Client: The target is profilin from Rhabditida: MSGWNAYIDNLMSSSDGIKKAAIIGYPDASVWAHSEGAALFNVIEPELKKFASLFDNINAVPSTGADLEGIHYIVPRIDENLIFGKKDKSGFFAAKTKSVILIAIYEGENAVGSEVRSAVEKLAEYLTDSGY

The starting design is a 78-residue minibinder: QSAGEVRRAKRELRRMLPEVRRMKARNRRRARAGSHEGAEMSARLINVEELFEYLIEDPWFDEHDNEIVQREFRGLQQ

Modelled complex:
Amino acid sequence: MSGWNAYIDNLMSSSDGIKKAAIIGYPDASVWAHSEGAALFNVIEPELKKFASLFDNINAVPSTGADLEGIHYIVPRIDENLIFGKKDKSGFFAAKTKSVILIAIYEGENAVGSEVRSAVEKLAEYLTDSGY
Amino acid sequence: QSAGEVRRAKRELRRMLPEVRRMKARNRRRARAGSHEGAEMSARLINVEELFEYLIEDPWFDEHDNEIVQREFRGLQQ
């Protein structure tokens, strides 16, 4: 979906710390777009379906954490439609709209994480306002 | 939230961590003995241990983090 690749480009350019990004459908976890070289979205369909299902009961997610690309992340923060995962100096922010989940994987300290959260939430708001 | 309340919450969190580790060890032994419940609890406890270790060292720890800690620990004691 070439138009959706533009949103990936926007995410990737929002912070130097963002290393990978993807947009997947909710609830089916179908891949709508992803950053180049993101193995996360090429091979592990059961992992992506499990990841999407986390948004079905978001308050339970800190109990189990989340897995992406075979990496286990603790989930120290959640919000209504947002999951923050952390592993060492790497992390992710994932935001759900009605139709999609936006995922950005980053490396860096707290300031980078805040920048990435803002970028993901802003795009989620835009897509929601656009009907997604 | 006050600095005193945060310090008290972090002290309590530090006391919880050894108990989480003991629960993890017990459930790991149960899993090795073939218990499906032990395996599920062991995986949960591995995650919760890492989460608590992270929050102990988080200089931005606040009331929201403490609510997560209390909920998780309470759920483990059932």
């Amino acid at each position: 979906m070439s138009g959706w690749n533009a949103y990936i480009d926007n995410l990737m350019s929002s912070s130097d710390g963002i290393k990978k990004a993807a947009i997947i459908g909710y609830p089916d976890a179908s891949v709508w777009a992803h950053s180049e070289g993101a193995a996360l979205f090429n091979v592990i369909e059961p992992e992506l379906k499990k990841f999407a299902s986390l948004f079905d009961n978001i308050n339970a997610v800190p109990s189990t954490g989340a897995d992406l690309e075979g990496i286990h992340y603790i989930v120290p923060r959640i919000d209504e439609n947002l999951i923050f995962g952390k592993k060492d100096k790497s992390g992710f922010f994932a935001a759900k709209t009605k139709s999609v989940i936006l995922i950005a994987i980053y490396e860096g300290e707290n300031a980078v994480g805040s920048e990435v959260r803002s970028a993901v939430e802003k795009l989620a708001e835009y897509l929601t306002d656009s009907g997604y | 939230q006050s600095a005193g309340e945060v310090r008290r919450a972090k002290r309590e969190l530090r006391r919880m961590l050894p108990e989480v580790r003991r629960m993890k060890a017990r459930n790991r032994r149960r899993a090795r003995a073939g218990s499906h419940e032990g395996a599920e609890m062991s995986a949960r406890l591995i995650n919760v241990e890492e989460l608590f270790e992270y929050l102990i060292e988080d200089p931005w720890f606040d009331e929201h983090d403490n609510e997560i800690v209390q909920r998780e620990f309470r759920g483990l004691q059932q």

How does it sit?

Consultant: Every structure and binding outcome here comes from prediction, not measurement. On the binder's second helix, Asn47 hydrogen-bonds to profilin's backbone, while Leu51 and Tyr54 cover profilin's Ile74 and Pro76. The binder's Asp62 and Asp65 form salt bridges with profilin's Arg77, and its Arg44 and Glu72 meet profilin's Ser63.

Client: The first step is Glu72Arg, on the third helix. The glutamate hydrogen-bonds to both backbone and side chain of profilin's Ser63. What happens?

Consultant: Predicted affinity is far lower. No reliable bound arrangement emerges, so blaming those lost bonds is only a guess.

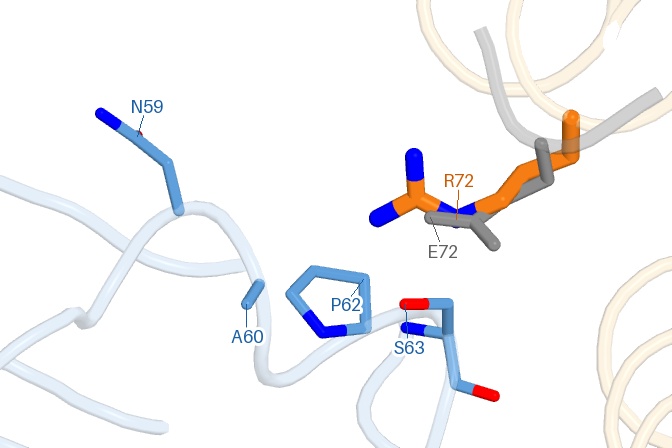
Glu72Arg near profilin's Pro62 and Ser63, with the old side chain gray, the new one orange and target residues blue. The close-ups each come from a single predicted structure, whose polar contacts are dashed; the discussion ignores those that don't recur across predictions.

Client: What about Tyr54Gln? The tyrosine lies against profilin's Ile74, Pro76 and Lys86.

Consultant: That is a far poorer predicted binder. Glutamine keeps only the Ile74 contact, suggesting that this patch needs the ring's broad surface.

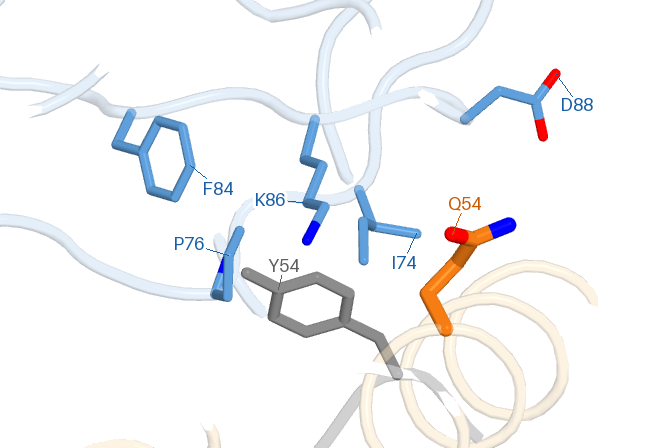
Tyr54Gln beside profilin's Ile74, Pro76 and Lys86.

Client: And Glu72Lys, again replacing the partner of profilin's Ser63?

Consultant: It is predicted to bind far more weakly, with no trustworthy placement. Long, positive side chains seem unsuited to this position.

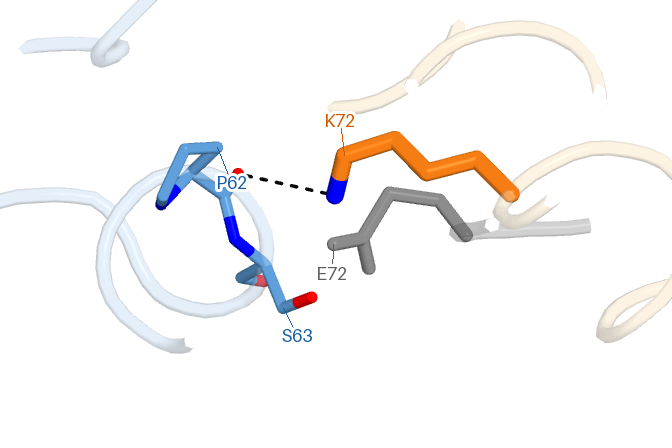
Glu72Lys near profilin's Pro62 and Ser63.

Client: Leu51Gly removes a side chain resting on profilin's Ile74 and Pro76. How does it fare?

Consultant: Predicted affinity is lower. Glycine hardly reaches either residue, and the binder's Tyr54 loses its Ile74 contact. Lost nonpolar packing and a more flexible helix are plausible causes.

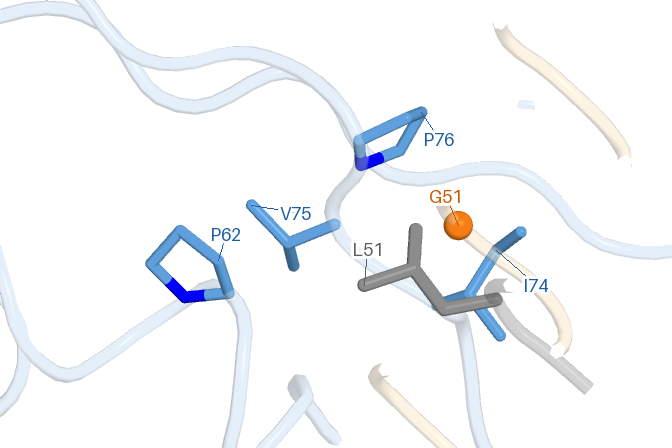
Leu51Gly beside profilin's Ile74 and Pro76.

Client: What of Asn47Tyr? The asparagine bonds to profilin's backbone at Pro62, Ser63 and Gly65, bonds to its His72 and touches its Thr64.

Consultant: Predicted affinity is about the same, so the start remains the running best. Tyrosine covers more of profilin and bonds to its backbone at Pro62, Gly65 and Val75. However, the bonds to Ser63 and His72 go, as does the binder's Asp62 salt bridge, so gains and losses may cancel.

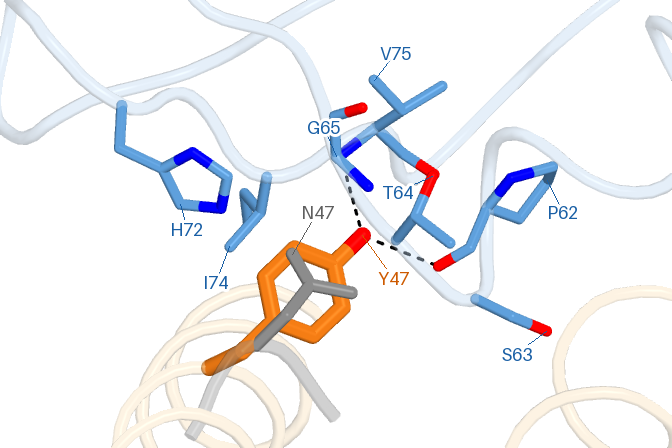
Asn47Tyr among profilin's Pro62, Gly65, His72 and Val75.

Client: And Glu50Tyr, where the second helix leans on profilin's Ile74?

Consultant: This swap gives a poorer predicted binder. Despite its size, tyrosine only grazes Ile74, so the ring may fit badly here.

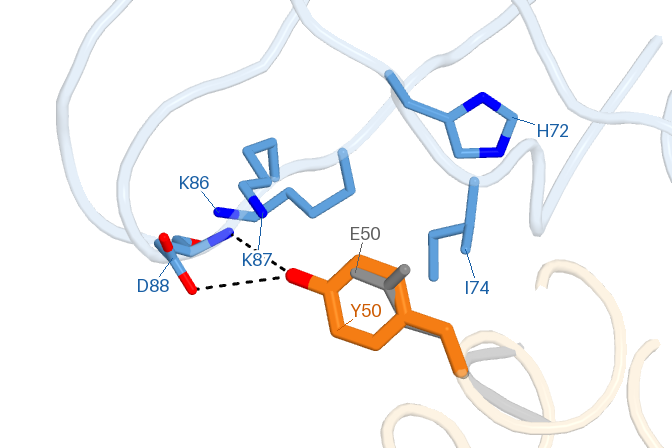
Glu50Tyr near profilin's His72, Ile74 and Lys86.

Client: Gln1Met changes the binder's first residue, which has no lasting contact with profilin. Does it matter?

Consultant: The design is predicted to bind more tightly and becomes the running best. Methionine makes no lasting contact either. The binder's Arg71 gains a hydrogen bond to the backbone of profilin's Asn59, but the contacts don't explain how this swap helps.

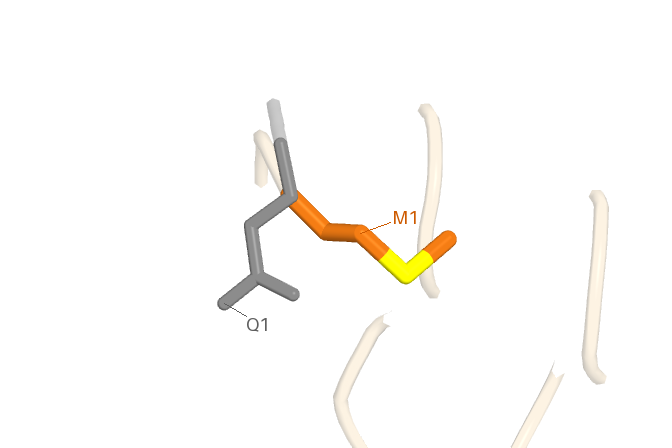
Gln1Met, with no target residue close enough to draw.

Client: What does Glu72Asn do? The glutamate still touches and hydrogen-bonds to profilin's Ser63.

Consultant: It lowers predicted affinity. Asparagine touches Ser63 without the bond, the binder's Arg71 loses its new bond, and its Asp58 replaces Asp62 opposite profilin's Arg77. Keeping a polar group while losing its bond is probably a poor trade.

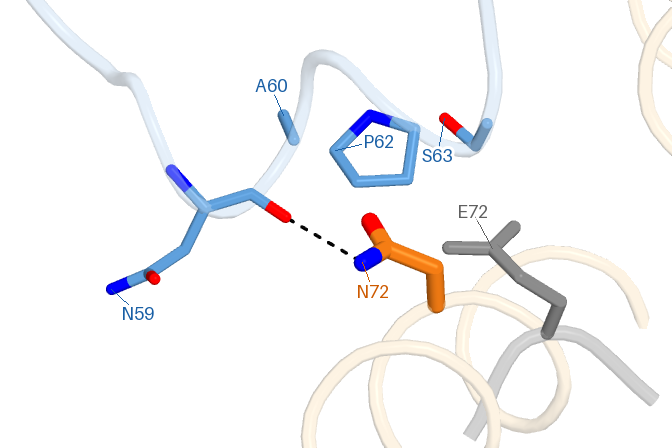
Glu72Asn near profilin's Asn59, Pro62 and Ser63.

Client: And Glu72Val, at that same contact with profilin's Ser63?

Consultant: This is a far better predicted binder, and Val72 joins Met1 in the running best. Valine nestles against profilin's Pro62 and Ser63. The binder's Leu51 now reaches Pro62 and its Val48 reaches Ser63, while its Arg71 touches profilin's Asn59 without bonding. A compact nonpolar group apparently suits this spot better than a hydrogen-bonding one.

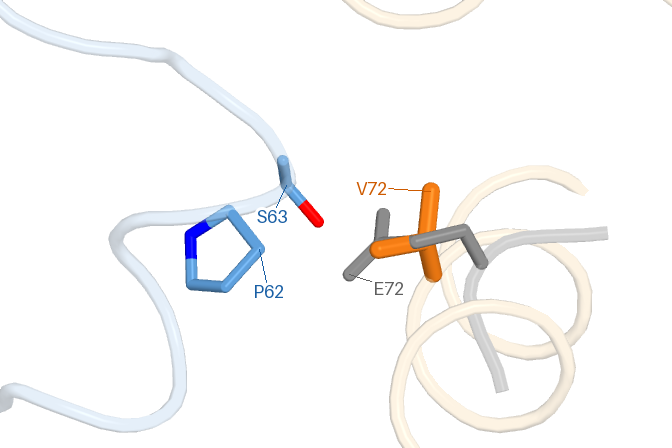
Glu72Val beside profilin's Pro62 and Ser63.

Client: How about Leu51Val, with the leucine now spanning profilin's Pro62, Ile74 and Pro76?

Consultant: Binding is predicted to be weaker. Valine keeps Ile74 and Pro76 but loses Pro62, probably because it is too short to bridge all three.

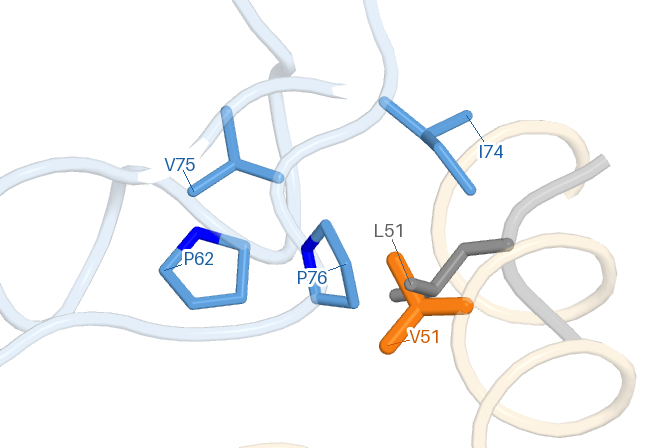
Leu51Val among profilin's Pro62, Ile74 and Pro76.

Client: Trp60Asp alters a loop residue that just brushes profilin's Arg77 and Asn110. What follows?

Consultant: Predicted affinity hardly moves, and the swap is not kept. Aspartate only skims Asn110, so neither side chain seems to contribute much.

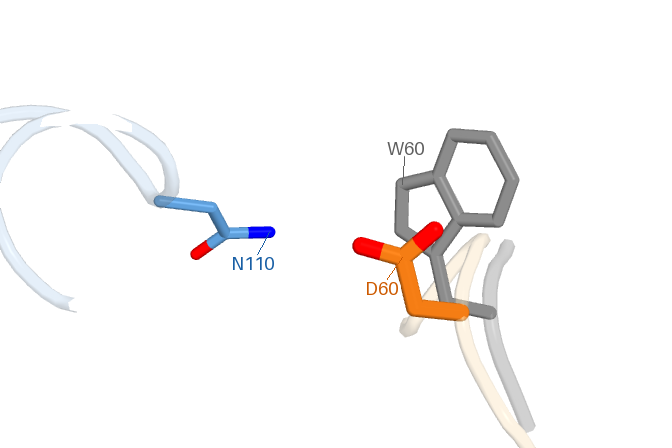
Trp60Asp near profilin's Asn110.

Client: And Asp65Ser, on the third helix, where the aspartate forms a salt bridge with profilin's Arg77?

Consultant: Predicted affinity is higher, making this the running best. Serine scarcely meets Arg77, but the binder's His64 now settles against profilin's Ile78. With the binder's Asp62 still paired to Arg77, a second acid may be dispensable, and a smaller residue may let the helix sit better.

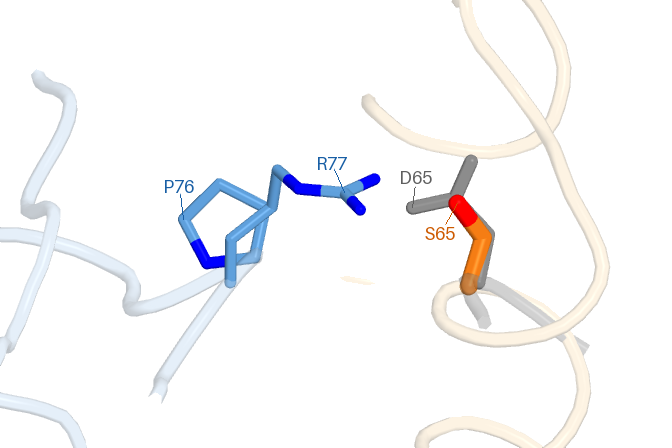
Asp65Ser near profilin's Pro76 and Arg77.

Client: What about Leu51Phe, replacing the leucine over profilin's Pro62, Ile74 and Pro76?

Consultant: The result is a poorer predicted binder. Phenylalanine touches the same three residues, so the contacts don't explain it. Its rigid ring may simply match the surface less well.

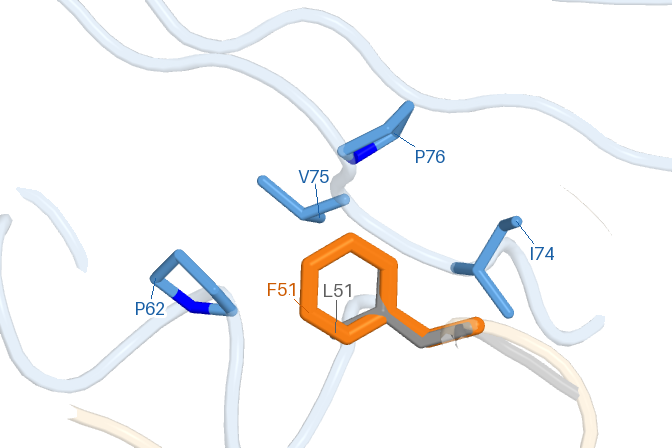
Leu51Phe among profilin's Pro62, Ile74 and Pro76.

Client: His64Arg changes a third-helix residue that touches profilin's Arg77 and Ile78 and bonds to the Ile78 backbone. How does it compare?

Consultant: It is predicted to bind about as tightly. Arginine keeps the Arg77 contact and forms a salt bridge with profilin's Asp79. Losing Ile78 and bringing positive charge near profilin's Arg77 and Arg117 may offset that gain.

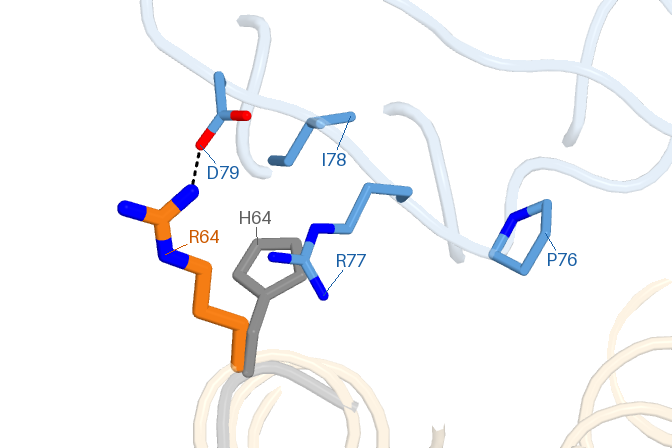
His64Arg beside profilin's Arg77, Ile78 and Asp79.

Client: And His64Gln, for the same histidine against profilin's Arg77 and Ile78?

Consultant: Predicted affinity stays roughly level, and histidine is retained. Glutamine preserves the Arg77 contact and the backbone bond to Ile78, which probably makes it an adequate stand-in.

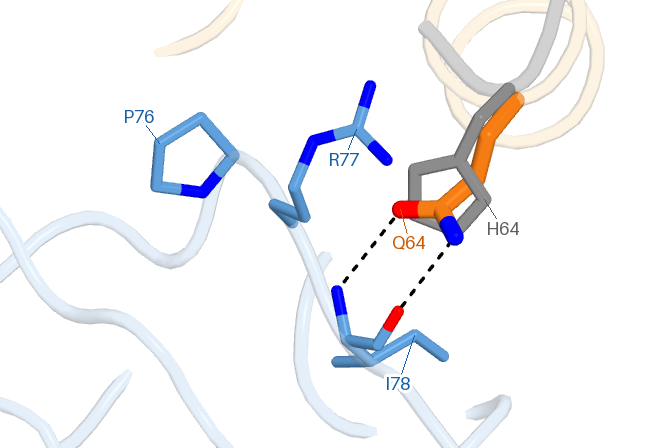
His64Gln beside profilin's Arg77 and Ile78.

Client: Ile68Val shortens a third-helix side chain lying against profilin's Pro62 and Arg77. What is the effect?

Consultant: There is little change in predicted affinity, so isoleucine stays. Valine holds Pro62 alone, while the binder's Arg44 picks up profilin's Ser63. Reaching Arg77 from here appears optional.

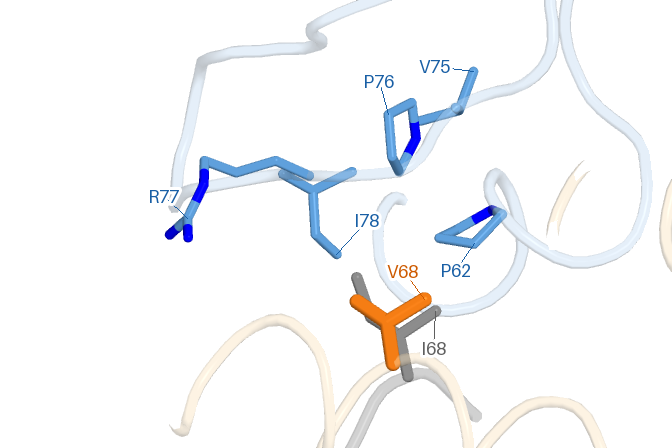
Ile68Val near profilin's Pro62 and Arg77.

Client: What about Glu50Gln? In the running best, the glutamate only brushes profilin's His72 and Ile74.

Consultant: It is a comparable predicted binder and is not carried forward. Glutamine makes the same faint contacts, suggesting that the charge matters little.

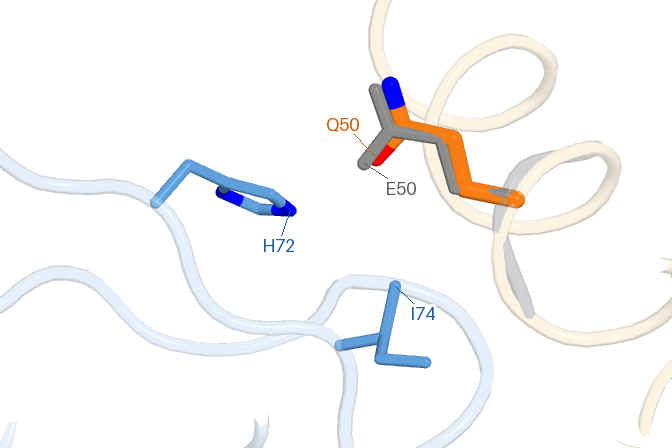
Glu50Gln near profilin's His72 and Ile74.

Client: And His64Lys, where histidine meets profilin's Arg77 and Ile78?

Consultant: Predicted affinity is essentially unchanged, and the running best stands. Lysine touches Arg77 and exchanges the Ile78 contacts for a salt bridge with profilin's Asp79, apparently an even trade.

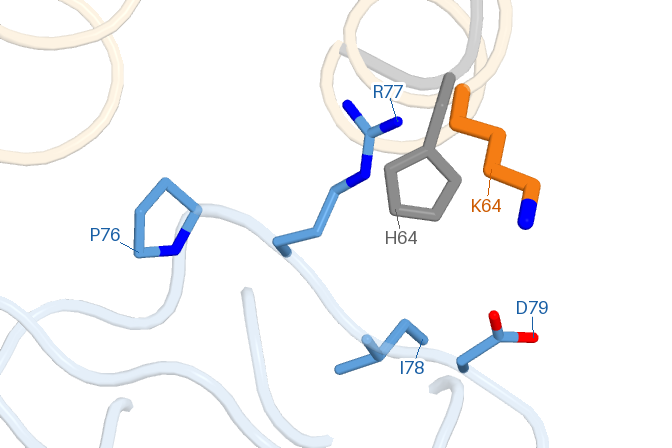
His64Lys beside profilin's Arg77, Ile78 and Asp79.

Client: Which design is best overall?

Consultant: The one carrying Gln1Met, Asp65Ser and Glu72Val. It is predicted to bind far more tightly than the start, with a confidently modelled interface: MSAGEVRRAKRELRRMLPEVRRMKARNRRRARAGSHEGAEMSARLINVEELFEYLIEDPWFDEHSNEIVQRVFRGLQQ

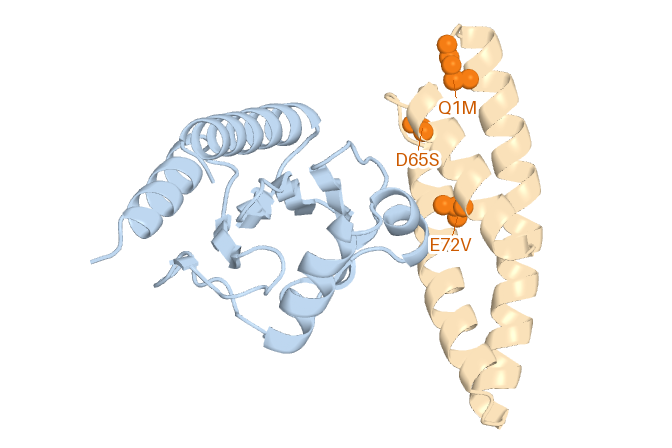
The whole final complex, with profilin pale blue, the binder pale orange and the side chains that differ from the start as orange spheres.

Client: So what does this target want from a binder?

Consultant: The predictions favor well-fitted nonpolar cover over profilin's Pro62, Ile74 and Pro76. On the binder, that means leucine at 51 rather than glycine, valine or phenylalanine, and tyrosine's ring at 54 rather than glutamine. At 72 they favor compact valine over glutamate or asparagine, and above all over arginine or lysine. Either isoleucine or valine serves at 68.

Around that core, the favored design keeps Asn47 bonded to profilin's backbone and Asp62 paired with profilin's Arg77, with serine preferred to a second acid at binder position 65. Position 47 also accepts tyrosine, and 64 accepts several polar side chains that reach profilin's Ile78 or Asp79. At binder position 50, the predictions tolerate glutamine but argue against tyrosine's bulky ring.